# Nanobody variants against a Flavobacterium DUF4890 domain-containing protein

Target sequence: MKNLFATLFAFCISFTAVQAQEKTADKAPQEKTMSKEEKEAAKAKKEADLQEAFKVAGLTAEEQQLVRKSAAARSAFSRKLKEDTSLSDEERKAKDREFVISENDNLKEKLGDEKFKAFKGAQKAQKAQKEAAQPK

Starting nanobody: EVQLVESGGGVVQPGGSLRLSCAASGFTFSDSNMSWVRQAPGKGPEWVSSIINGSNYTMYADSVKGRFTISRDNSKNTLYLQMNSLRPEDTALYYCAKDNEDDDGWERSSQGTLVTVSS

The site was a helical surface comprising target Glu52, Val56 and residues from Lys108 to Ala133. In the starting design, binder Trp47, Ile52 and Met59 covered an alanine-rich stretch, while binder Asp99 and Glu101 paired with target lysines. Numbering is sequential along each chain and follows no antibody scheme.

All structures and binding effects here were computed, and confirming them would take experiments. Each design was made from the running best and compared with it.

## D99W

Binder Asp99, which lay against target Lys124 in a salt bridge, was replaced by tryptophan. The design ranked far worse and was dropped. No reliable binding pose emerged, so losing the charge pair and adding bulk were only plausible causes.

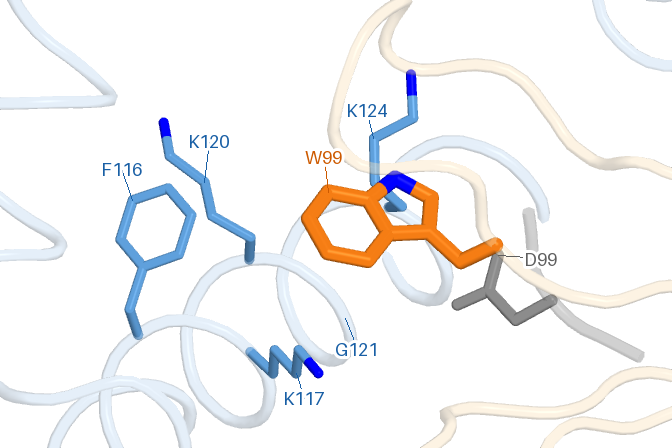
D99W near target Lys120, Gly121 and Lys124, with the old side chain gray, the new one orange and target residues blue. Dashes in these pictures mark polar contacts in a single prediction; the discussion ignores those that don't recur across predictions.

## N53L

Leucine replaced binder Asn53, which only grazed target Glu114 and Ala118. Predicted affinity was higher, and this became the running best. Leu53 rested against both residues and target Lys117, probably because a nonpolar side chain suited the alanine and the hydrocarbon stems of its charged neighbours.

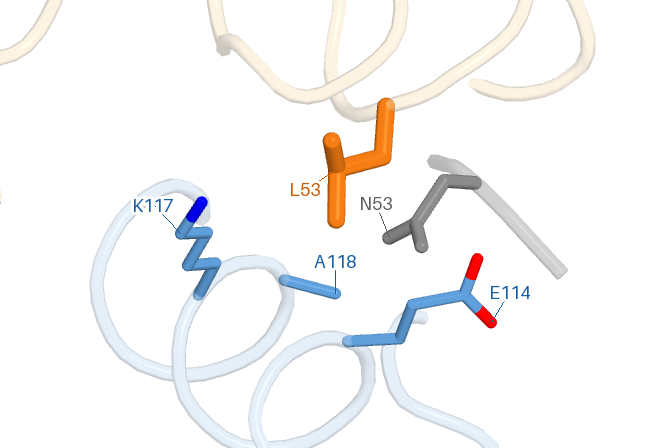
N53L beside target Glu114, Lys117 and Ala118.

## I52N

Binder Ile52, in contact with target Val56, Ala118 and Gly121, became asparagine. Predicted binding was far weaker, so isoleucine stayed. The nanobody could not be placed with confidence; a polar amide presumably found little in this nonpolar patch to compensate for shedding water.

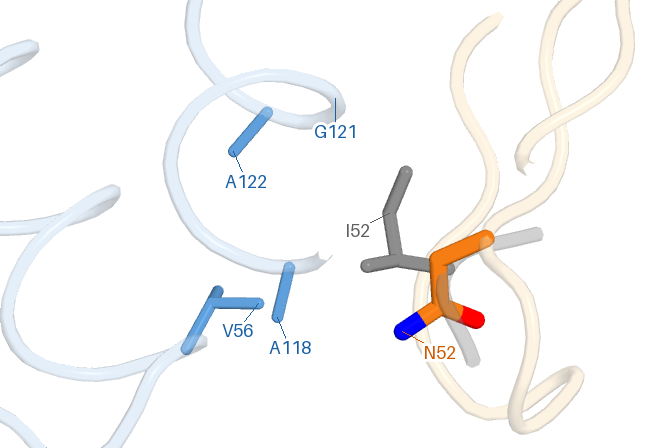
I52N among target Val56, Ala118, Gly121 and Ala122.

## S50W

Tryptophan replaced binder Ser50, which scarcely reached target Ala125. The ranking was essentially unchanged, and serine was retained. Trp50 covered target Gly121, Ala122 and Ala125, but the nanobody moved, weakening the packing around binder Ile52 and Leu53 and breaking its Asp99 salt bridge. Gains and losses may have cancelled.

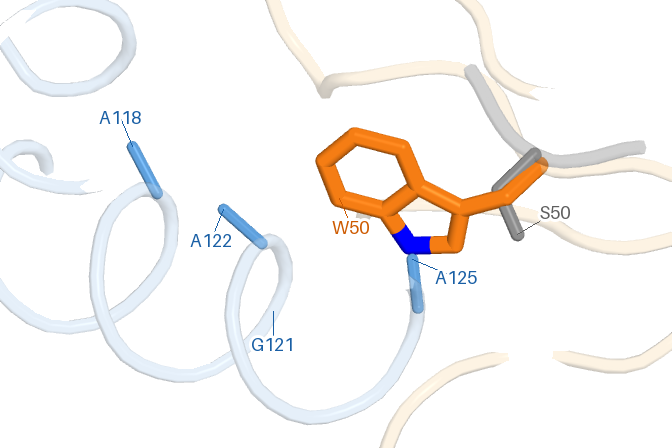
S50W facing target Gly121, Ala122 and Ala125.

## Y57I

Binder Tyr57, which lay against target Glu52 and Val56 and hydrogen-bonded to the glutamate, became isoleucine. The modelled interface deteriorated sharply, and the replacement was discarded. Ile57 touched only Val56, and in the altered pose binder Ile52 and Met59 lost target Val56 and Gln126, respectively. A short, branched side chain probably could not span the surface that the ring had covered.

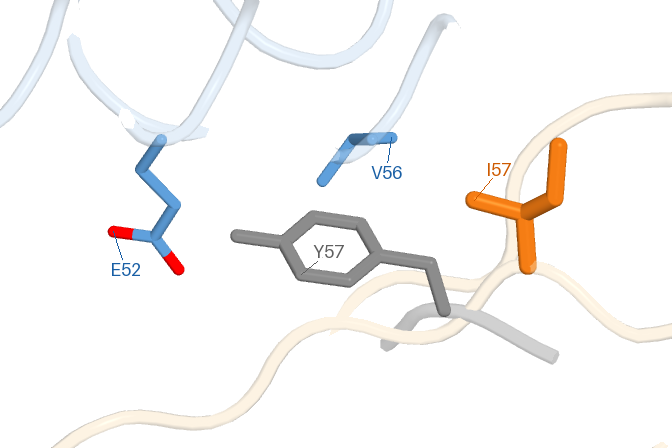
Y57I beside target Glu52 and Val56.

## W106M

Methionine replaced binder Trp106, which leaned on target Lys124 in the running best. This design was expected to be a much weaker binder and was set aside. Met106 merely brushed target Ala128, and the nanobody shifted, costing Lys124 its salt bridge to binder Asp99 and its hydrogen bond to the binder Gly105 backbone. A flexible chain may have braced this loop less well than a ring.

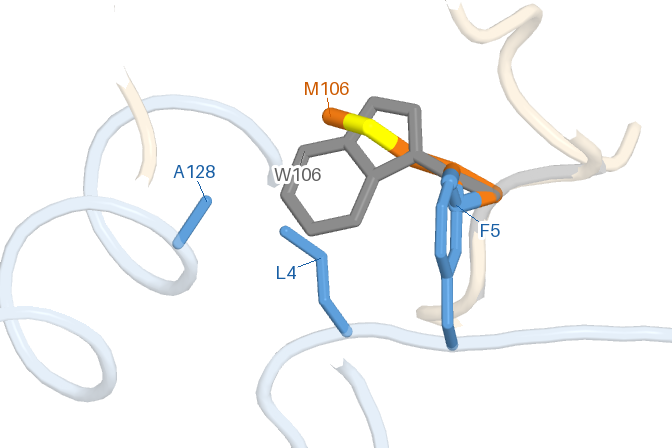
W106M with target Leu4, Phe5 and Ala128, the old binder superimposed on the new pose.

## W106F

Binder Trp106, still against target Lys124, was next changed to phenylalanine. The modelled interface improved, making this the running best. Phe106 contacted both target Lys124 and Ala128, although the pose changed and binder Glu101 lost a salt bridge to target Lys117. The smaller ring may have fitted more easily while preserving a flat, rigid face.

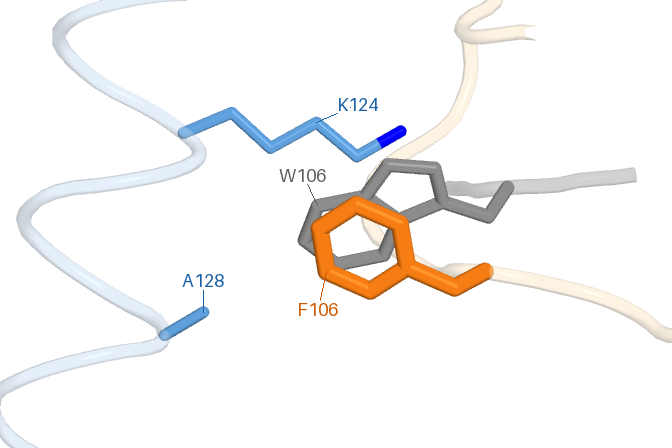
W106F beside target Lys124 and Ala128.

## I52Y

Tyrosine replaced binder Ile52, which now touched target Val56, Ala118, Gly121 and Ala122. Predicted affinity was lower, and isoleucine was kept. Tyr52 held those contacts and hydrogen-bonded to the target Gly121 backbone, and binder Met59 and Asp62 also gained contacts. However, binder Tyr57 lost target Glu52 and binder Trp47 lost target Ala128, suggesting that the larger residue disturbed the surrounding fit.

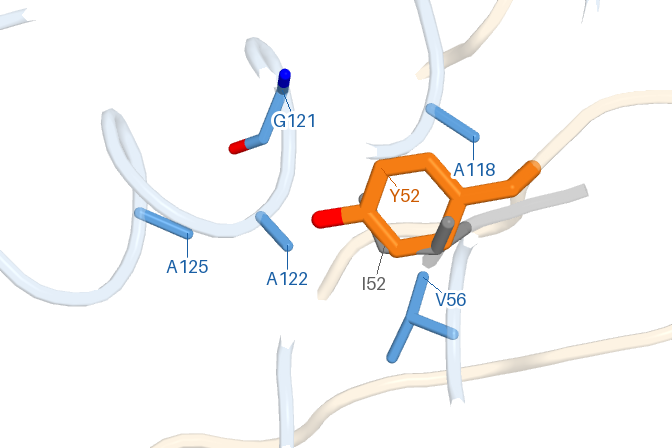
I52Y among target Val56, Ala118, Gly121 and Ala122.

## S50I

Binder Ser50, in marginal contact with target Ala125, became isoleucine. The design ranked worse and was not carried forward. Ile50 met target Gly121 with no contacts lost elsewhere, so the contacts did not explain the result. Size alone was an unlikely cause, since tryptophan had been tolerated.

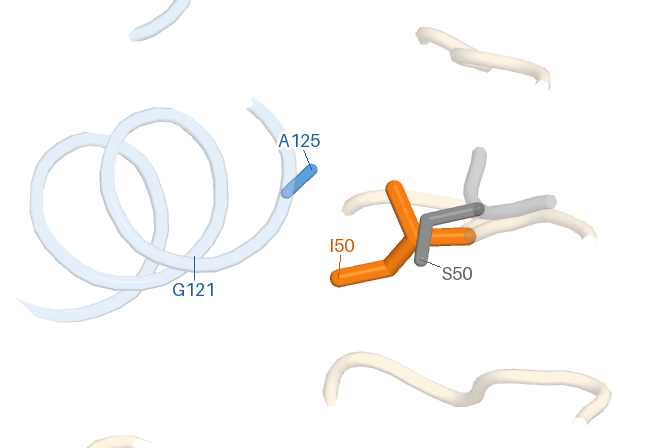
S50I near target Gly121 and Ala125.

## D102Y

Binder Asp102 had no consistent contact with the target and was replaced by tyrosine. Predicted binding stayed about level, leaving the running best in place. Tyr102 reached target Asn104, Asp105 and Phe116, with a hydrogen bond to Asp105, and binder Asn100 and Glu101 gained contacts too. The cost of burying polar groups may have offset the extra surface.

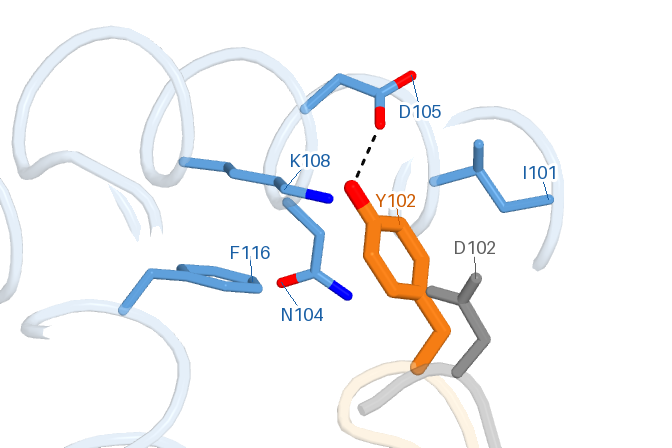
D102Y near target Asn104, Asp105 and Phe116.

## Y57F

Phenylalanine replaced binder Tyr57, removing the hydroxyl from a ring that touched target Val56 and hydrogen-bonded to target Glu52. Predicted affinity was about the same, and tyrosine remained. Phe57 lay against both residues without the hydrogen bond, which suggested that the ring mattered more than the hydroxyl.

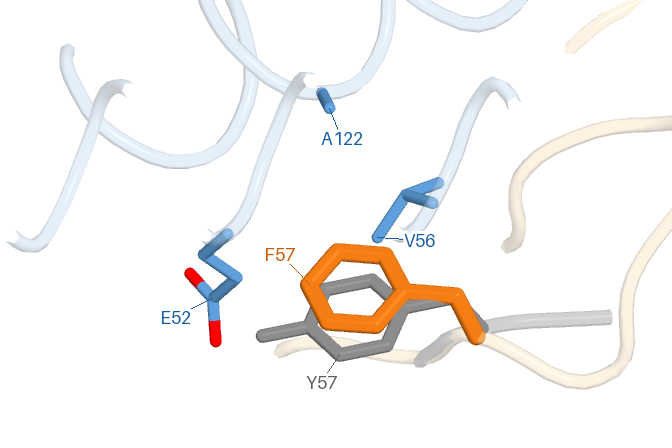
Y57F with target Glu52, Val56 and Ala122.

## D99E

Binder Asp99, the salt-bridge partner of target Lys124, was lengthened to glutamate. The modelled interface deteriorated, so aspartate stayed. Glu99 still touched the lysine but no longer formed the bridge. The pairing apparently depended on the reach of the carboxylate as well as its charge.

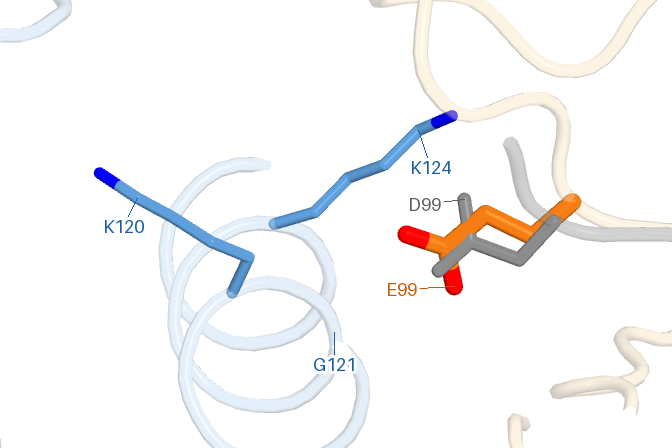
D99E near target Lys120, Gly121 and Lys124.

## L53N

Binder Leu53, lying across target Glu114, Lys117 and Ala118, was returned to asparagine. Predicted binding was weaker, and the reversion was dropped. Asn53 kept only Ala118, although the binder Asp31 backbone gained a hydrogen bond to target Lys117. This again pointed to a preference for nonpolar contact here.

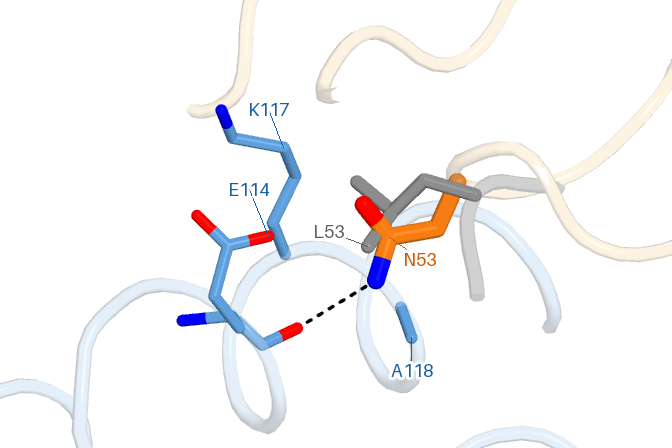
L53N beside target Glu114, Lys117 and Ala118.

## Y57M

Methionine replaced binder Tyr57, whose partners were target Glu52 and Val56. The design ranked worse and was not kept. Met57 touched both without a hydrogen bond, while target Glu114 lost binder Leu53 and came near the like charge of binder Asp31. Because phenylalanine had managed without that bond, the missing ring was the likelier cause.

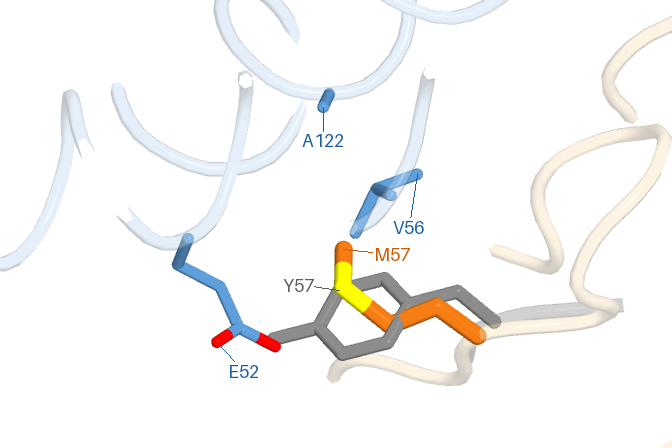
Y57M with target Glu52, Val56 and Ala122.

## L53I

Binder Leu53, against target Glu114, Lys117 and Ala118, was exchanged for its isomer isoleucine. The result was expected to be a stronger binder and became the running best. Ile53 had the same partners; the binder Asp31 backbone gained a hydrogen bond to target Lys117, while binder Tyr57 lost its packing against target Glu52. Branching nearer the backbone may have improved the fit, but the contacts did not settle this.

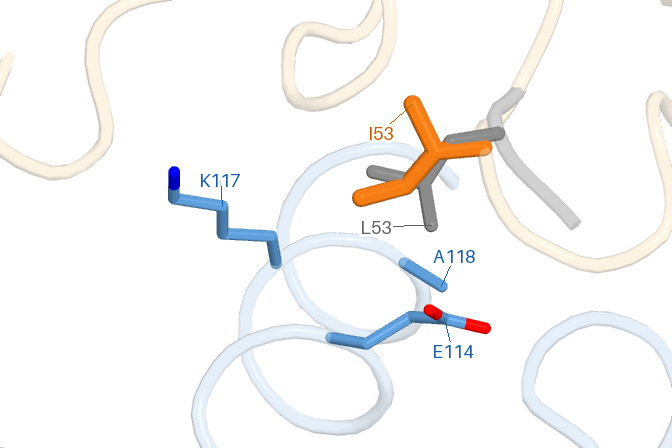
L53I beside target Glu114, Lys117 and Ala118.

## N53I+W106F

The best design overall carried N53I+W106F. It ranked far better than the start, and its interface was predicted with confidence.

Its sequence: EVQLVESGGGVVQPGGSLRLSCAASGFTFSDSNMSWVRQAPGKGPEWVSSIIIGSNYTMYADSVKGRFTISRDNSKNTLYLQMNSLRPEDTALYYCAKDNEDDDGFERSSQGTLVTVSS

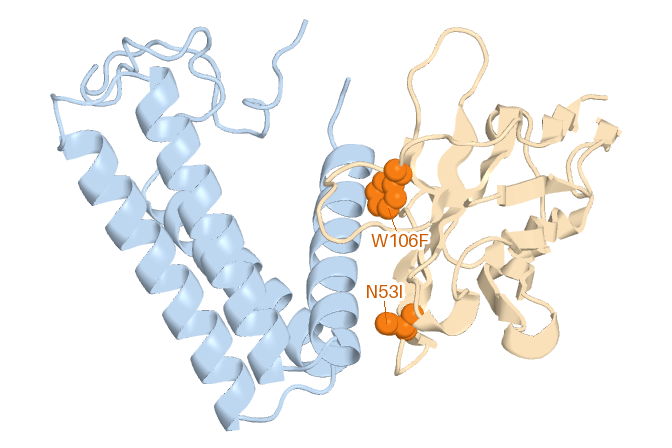
The whole complex, with the target pale blue, the nanobody pale orange and the N53I+W106F side chains as orange spheres.

## What the predictions favored

The predictions favored closely fitted nonpolar side chains over the target's small helical residues. Isoleucine ranked best of those tried at binder position 52, facing target Val56, Ala118 and Gly121, and at position 53, where leucine came next. Aromatic rings suited binder position 57 (tyrosine or phenylalanine) and position 106 (phenylalanine ahead of tryptophan), while position 99 favored aspartate paired with target Lys124. Binder Trp47 and Met59 added packing, and binder Glu101 and Asp104 bridged to target Lys108 and Lys127, though these positions were never varied.

The predictions argued against asparagine at binder positions 52 and 53, tyrosine at 52, isoleucine at 50, losing the ring at 57 or 106, and a longer or bulkier residue at 99. Extra contacts from large aromatics at 50 or 102 brought no clear gain in predicted affinity.